# Mutating a minibinder against a BFN domain-containing protein

The target is a BFN domain-containing protein from Actinomycetota.

Target sequence (possibly a single domain): MTNRIPAELEGIRVEVPSNIPVMLIRETGGERRVIPIYIGESEASAISVALSGVVPDRPLTHDLLLNIVSDLGGEVSTVEITEVREHTYFANLHISVKGSEQVISLRPSDAIALAVRADVPIFVDSALLDKVGKASVGVEETDEEEILDDFREFINSINPEDFQG

Starting binder: SETEELIRQAEALLKMVSEALERVERRLKELISSSSGGKHPDSVVDEMMRLFARKFRLMGSREFIERALRVLRRRQ

Predicted starting complex, target first:
């Protein structure tokens, strides 16, 4: 039997030097462990728009999904990040329809985007947290020469136009 | 020395990246607050999507430069 652990979206960071966005899902109590989940740039932007509270004239995809659920007589109740298989994370969307629970598998990024929009609880499976949960994310000092080599490459490759608005 | 020169370059780049981030964040705040009738046109939402993408790239550059600067300053 697995338990669901309450969690929250702590934020989105960017993994360096790859520049890949990382969604940080942190348990709200206990050891305060965190699961870093790599996501796409467009998924990170969609979550960020949801967090901003902006209401678009036409529904974005995640808004449309909630409208469809509602129009069919359902209500999103929770989302859960459930497992990882070969570095791919999975999530479940829980929908209540006339007292019956429906469970839909989806990407964690979509689950989080929906949870933020619907203002519903986020959970993480306890076995997943035991497997991949971390106390923190840091860089070891033993990587110093690699950091400097990568930085030298960065200096030689930069285009000042990359920093224009 | 090479270390001193790299520090100067890192500090200059950090300033440029930080100023670019400030501009992106300011523009995002403007767009969020600019609603008409409580909603935002498609063009505004599209710009916000592009600005968030740019924000993440700038955050990565800033973190990268900050890591290099921490290493360099320890060697001073």
């Amino acid at each position: 039997m697995t338990n669901r652990i309450p969690a929250e979206l702590e934020g989105i960071r960017v993994e360096v030097p790859s520049n890949i966005p990382v969604m940080l899902i942190r348990e709200t109590g206990g050891e305060r462990r965190v699961i870093p989940i790599y996501i796409g740039e467009s998924e990170a932007s969609a979550i960020s728009v949801a967090l901003s509270g902006v209401v678009p004239d036409r529904p974005l995809t995640h808004d449309l999904l909630l409208n469809i659920v509602s129009d069919l007589g359902g209500e999103v109740s929770t989302v859960e990040i459930t497992e990882v298989r070969e570095h791919t994370y999975f999530a479940n969307l829980h929908i209540s329809v006339k007292g019956s629970e429906q469970v839909i598998s989806l990407r964690p990024s979509d689950a989080i985007a929906l949870a933020v929009r619907a203002d519903v609880p986020i959970f993480v499976d306890s076995a997943l947290l035991d497997k991949v949960g971390k106390a923190s994310v840091g860089v070891e000092e033993t990587d110093e020469e690699e950091i400097l080599d990568d930085f030298r490459e960065f200096i030689n490759s930069i285009n000042p136009e990359d920093f224009q608005g | 020395s090479e270390t001193e020169e790299l520090i100067r370059q890192a500090e200059a780049l950090l300033k440029m990246v930080s100023e670019a981030l400030e501009r992106v964040e300011r523009r995002l705040k403007e767009l969020i607050s600019s609603s008409s009738g409580g909603k935002h046109p498609d063009s505004v939402v599209d710009e916000m999507m592009r600005l968030f993408a740019r924000k993440f790239r700038l955050m990565g550059s800033r973190e990268f430069i900050e890591r290099a600067l921490r290493v360099l300053r320890r060697r001073q």

All structures and binding effects described here are predictions; nothing has been measured.

## Round 1: R67F

R67F ranks lower than the starting design, which remains the current lead. In the binder's second helix, Arg67 rests against target Val16, whereas phenylalanine meets target Val139 and Ile147. Binder Glu63 also loses Val16, so the new hydrophobic contacts apparently fail to repay the old ones.

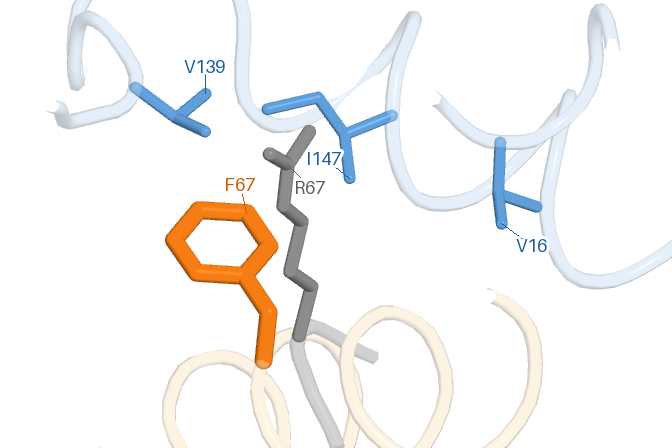
R67F, with the old side chain in gray, the new in orange, and target Val16, Val139 and Ile147 in blue. Only one of the repeated predictions is pictured each time, with dashes for its possible hydrogen bonds; a bond that most other predictions lack is treated as absent in the text.

## Round 2: M49I/R67Y

Predicted affinity falls with M49I/R67Y. Binder Met49, in helix 2, lies across target Ser45, Ala46 and Val49, a surface the shorter, branched isoleucine only grazes. Binder Tyr67 switches partners just as phenylalanine does. Either mutation could be responsible.

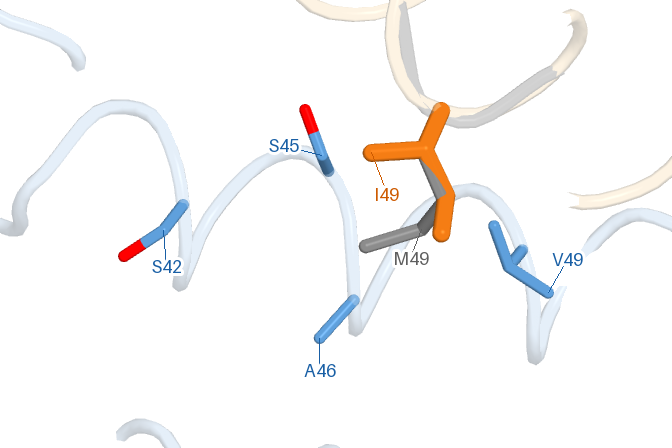
M49I beside target Ser42, Ser45, Ala46 and Val49.

## Round 3: E63D/F64D

With E63D/F64D, the modelled interface deteriorates. Binder Phe64 sits among target Val16, Pro17, Asp150, Phe151 and Phe154, and aspartate retains only Val16. A small, charged group probably suits this largely hydrophobic patch poorly, though shortening binder Glu63 also loosens its contact with Val16.

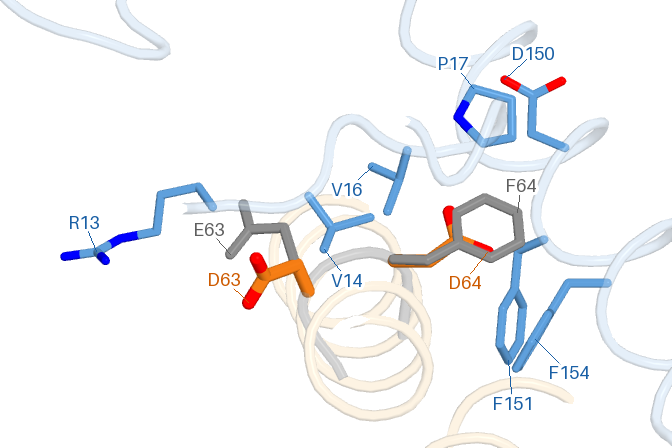
F64D and E63D near target Val14, Val16, Phe151 and Phe154.

## Round 4: I32L/K39I

The I32L/K39I variant ranks lower. In binder helix 1, Leu32 keeps target Val54 but loses Ser52. In the binder's loop, Ile39 keeps target Asp57 but loses Val55. Both seem to fit less well, despite the added hydrophobicity at 39.

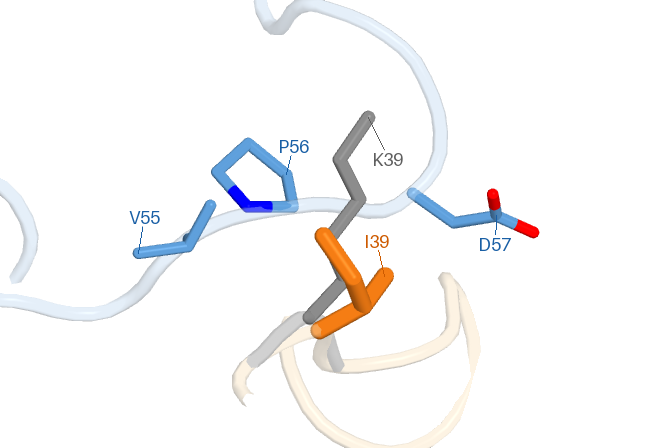
K39I alongside target Val55, Pro56 and Asp57.

## Round 5: R54F/F56R

Predicted affinity rises with R54F/F56R, and this design becomes the current lead. In helix 2, binder Arg56 preserves the phenylalanine's contacts with target Ile12, Val14 and Ala44, while adding a salt bridge to Glu41 and hydrogen bonds to Ser45 and Ser48. Its aliphatic stem and charged tip plausibly match this mixed surface.

Binder Phe54 trades the arginine's hydrogen bonds to the target backbone for contact along target Asp162 through Gly165. Binder Glu63 also gains a salt bridge to target Arg13. The gain belongs to the two mutations jointly.

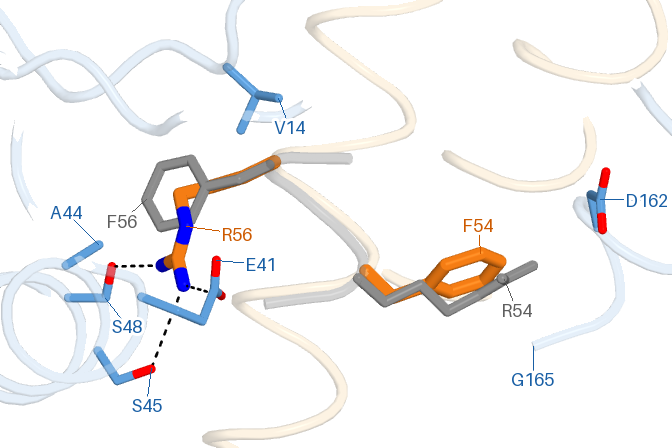
F56R and R54F with target Val14, Glu41, Ser45, Ser48, Asp162 and Gly165.

## Round 6: F52I/R67E

F52I/R67E leaves the ranking about the same and is not kept. Binder Ile52 merely brushes target Ser48, Val49 and Ser52, which the larger ring covers, and binder Glu67 touches target Ile147 as the lead's arginine now does. Binder Val45 gains target Val54, perhaps offsetting the loss.

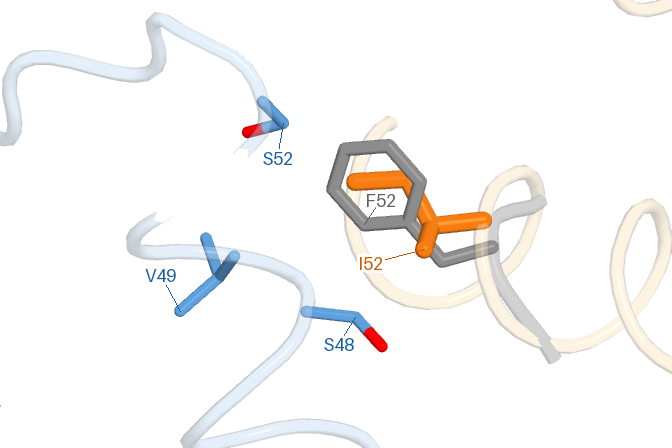
F52I facing target Ser48, Val49 and Ser52.

## Round 7: M48I/R56N

Predicted affinity holds roughly steady with M48I/R56N, so the current lead stays. Binder Ile48 maintains methionine's contact with target Val54. Binder Asn56 keeps only the hydrogen bond to target Ser48, while other contacts appear, including binder Ala53 with target Glu41. The arginine's salt bridge thus looks dispensable, at least in this combination.

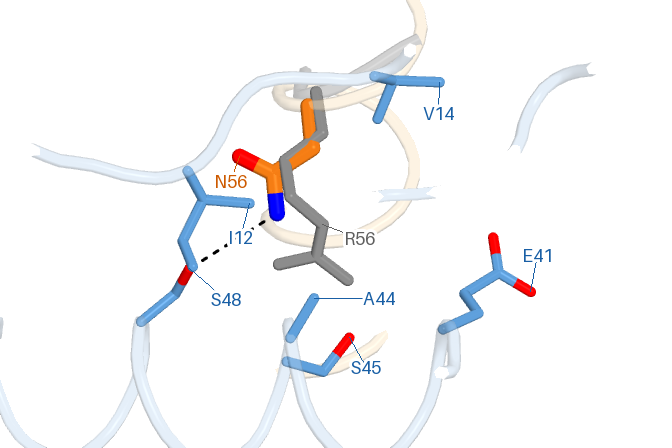
R56N among target Ile12, Val14, Glu41, Ala44, Ser45 and Ser48.

## Round 8: H40L/E63I

The modelled interface deteriorates under H40L/E63I, and the binder shifts position. Its loop residue His40 touches target Val54 and forms backbone hydrogen bonds with Val55 and Asp57, but Leu40 finds no lasting partner. Binder Ile63 gives up the salt bridge to target Arg13 and meets Tyr38 and Ile39 instead. With neighbouring binder Lys39 and Asp42 losing contacts too, the cause is hard to localize.

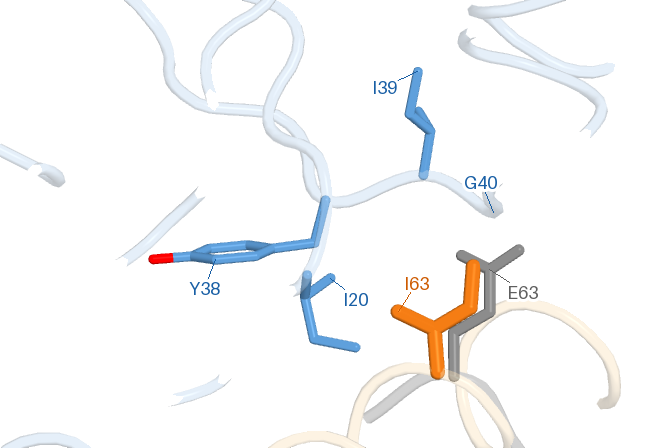
E63I, with the old binder overlaid on the new pose, near target Ile20, Tyr38, Ile39 and Gly40.

## Round 9: H40M

H40M ranks about level with the current lead and is not adopted. Methionine reproduces the contact with target Val54 and the hydrogen bonds to Val55 and Asp57. Those bonds join backbone to backbone, which likely explains why histidine is replaceable.

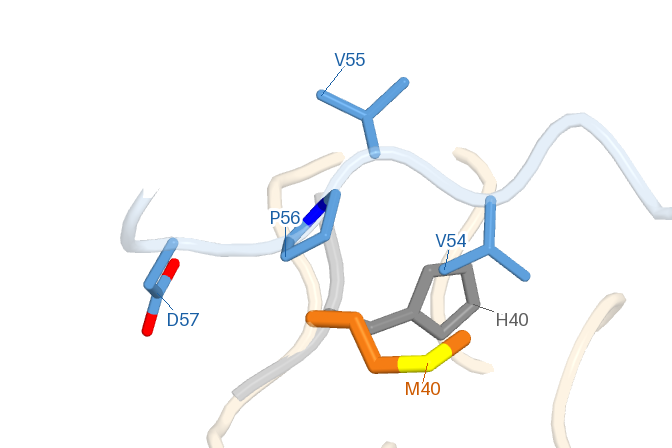
H40M next to target Val54, Val55, Pro56 and Asp57.

## Round 10: H40L/R56F

H40L/R56F makes predicted affinity fall. This time binder Leu40 keeps the loop contacts, so leucine need not dislodge them. Binder Phe56 still reaches target Ile12, Val14 and Ala44 but cannot form the polar bonds to Glu41, Ser45 and Ser48. That makes position 56 the likelier cause, although it is not tested alone.

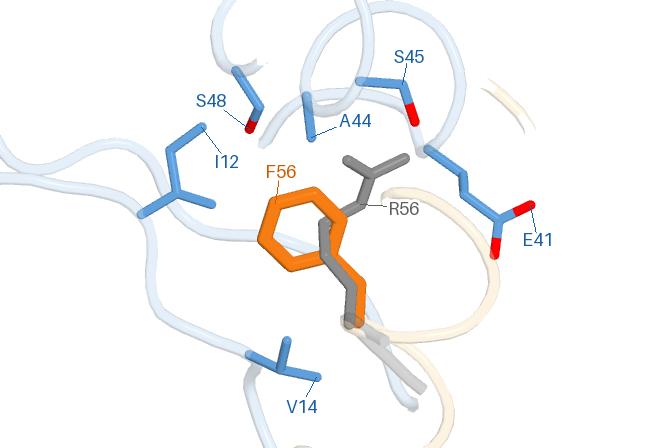
R56F with target Ile12, Val14, Glu41, Ala44, Ser45 and Ser48.

## Round 11: M49L

The modelled interface is essentially unchanged by M49L, which is not carried forward. Leucine holds methionine's contact with target Val49 and adds Ser45. It branches farther from the backbone than the isoleucine of round 2, which may help it fit.

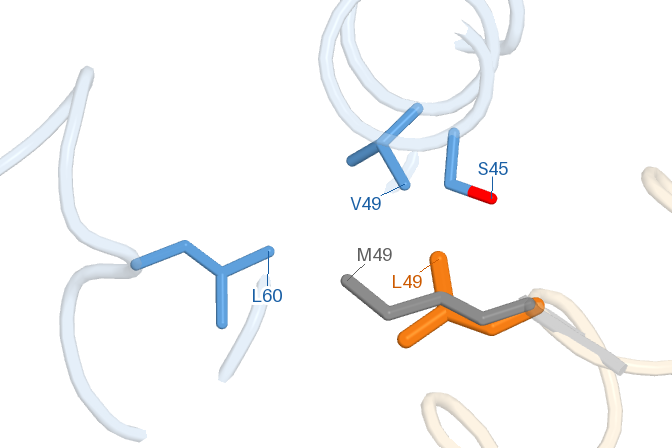
M49L near target Ser45, Val49 and Leu60.

## Round 12: V71N

V71N ranks lower. Late in helix 2, binder Val71 nestles against target Glu144, Ile147 and Leu148, while asparagine reaches only Ile147. A polar amide is probably a poor cover for this mostly aliphatic patch.

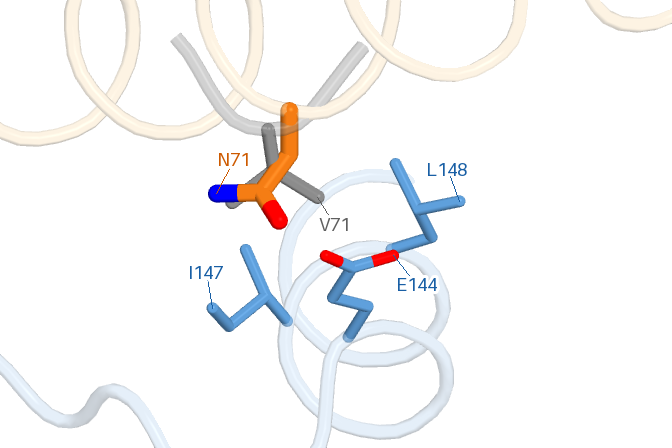
V71N opposite target Glu144, Ile147 and Leu148.

## Round 13: A12V/S61Y

With A12V/S61Y the modelled interface improves, and both mutations enter the current lead. Binder Ser61, in helix 2, hardly reaches target Val16 and Phe154. Tyrosine engages both, plus Phe163, although binder Leu58 loses its own Phe163 contact. Position 12 in helix 1 has no persistent target contact before or after. The ring filling space is the more visible explanation, but a contribution from valine cannot be excluded.

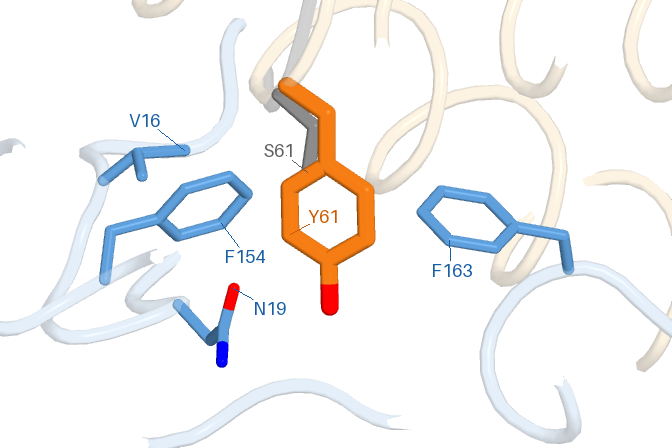
S61Y amid target Val16, Asn19, Phe154 and Phe163.

## Round 14: F54I/L72N

Predicted affinity falls for F54I/L72N. Binder Phe54 lies along target Phe163, Gln164 and Gly165, whereas isoleucine just skims Asp162. Near the end of helix 2, binder Leu72 contacts target Leu148 and Phe151, and asparagine holds neither. Both losses plausibly matter, and a new salt bridge from binder Arg57 to target Asp162 does not rescue the design.

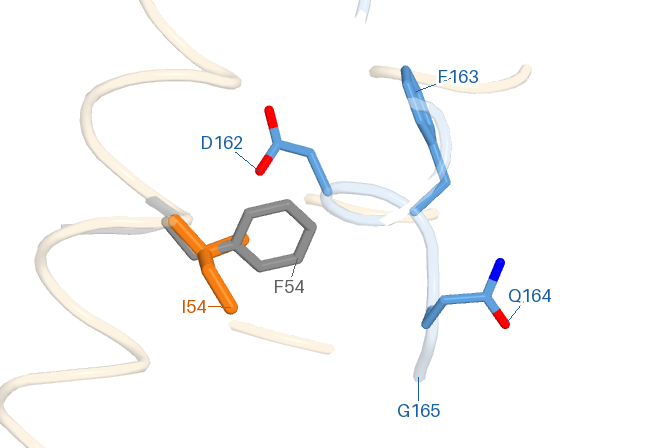
F54I beside target Asp162, Phe163, Gln164 and Gly165.

## Round 15: L6E/K39A

The L6E/K39A design ranks lower. In helix 1, binder Leu6 leans on target Phe151 and Arg152. Glutamate drops Phe151 and pairs with Arg152, but binder Glu2 loses its own bridge to that arginine. Binder Ala39 still touches target Val55 and Asp57. The likelier cost is therefore giving up hydrophobic contact merely to relocate a salt bridge, though neither mutation is isolated.

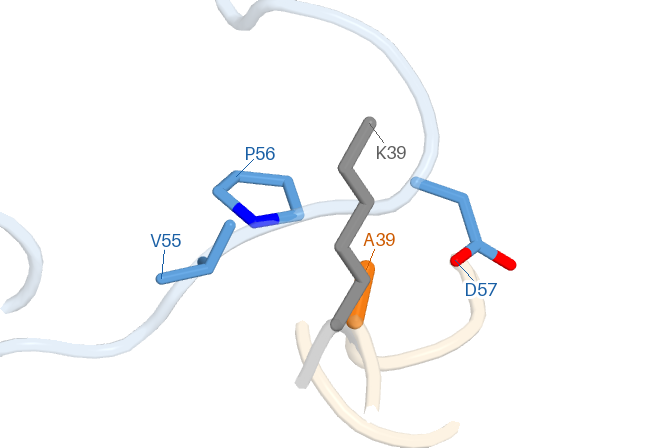
K39A by target Val55, Pro56 and Asp57.

## Round 16: F64L

F64L ranks higher and becomes the current lead. Leucine touches the same target residues as phenylalanine: Val16, Asp150, Phe151 and Phe154. Elsewhere, binder Met49 gains target Ser45 while some other contacts lapse, so the contacts do not clearly explain the gain. A smaller side chain that stays hydrophobic, unlike round 3's aspartate, may settle more easily here.

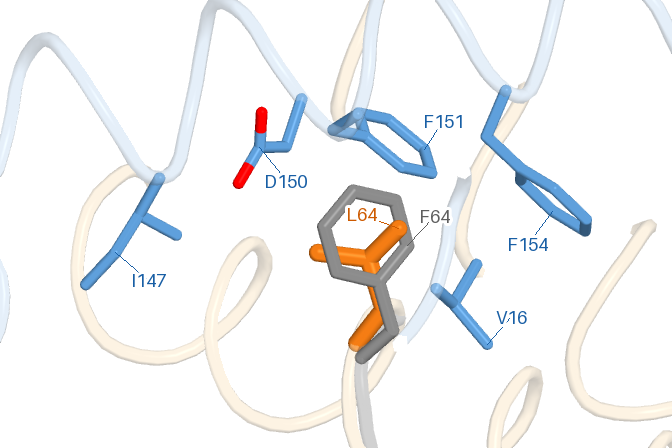
F64L surrounded by target Val16, Ile147, Asp150, Phe151 and Phe154.

## The final design

The best design carries A12V/R54F/F56R/S61Y/F64L. It ranks far higher than the start, and its interface is predicted with confidence.

Final binder: SETEELIRQAEVLLKMVSEALERVERRLKELISSSSGGKHPDSVVDEMMRLFAFKRRLMGYRELIERALRVLRRRQ

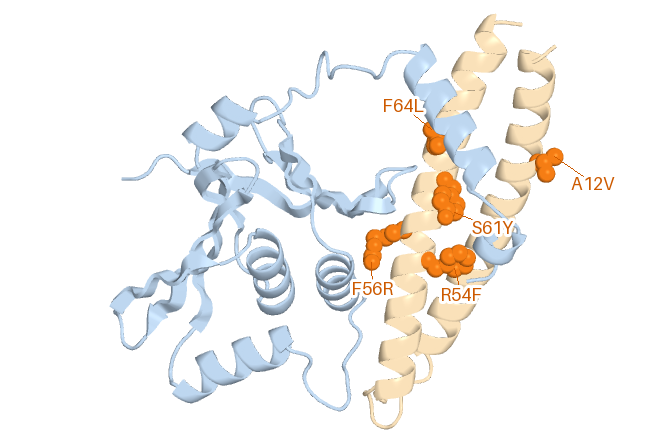
The final complex, with the target pale blue, the binder pale orange and the mutated side chains as orange spheres.

## What this target wants

The predictions favor hydrophobic coverage of target Val16, Ile147, Leu148, Phe151, Phe154 and Phe163. Binder helix 2 supplies it through Leu64, Val71 and Leu72, with aromatic rings at 54 and 61, while helix 1 contributes Leu6, Leu13, Met16 and Val17. Single mutations support leucine over phenylalanine at 64 and valine over asparagine at 71; the evidence for the rings comes from paired changes.

At binder position 56, the models appear to prefer a polar side chain that reaches target Ser48, with arginine also engaging Glu41 and Ser45. Binder position 49 accepts methionine or leucine, and 40 accepts histidine or methionine with its backbone bonds intact. Salt bridges from binder Glu2, Asp42, Arg74 and Arg75 complete the interface.

The predictions argue against polar or charged replacements at binder positions 6, 64, 71 and 72, aromatic rings at 56 or 67, and changes that pull the binder's loop away from target Val54 through Asp57.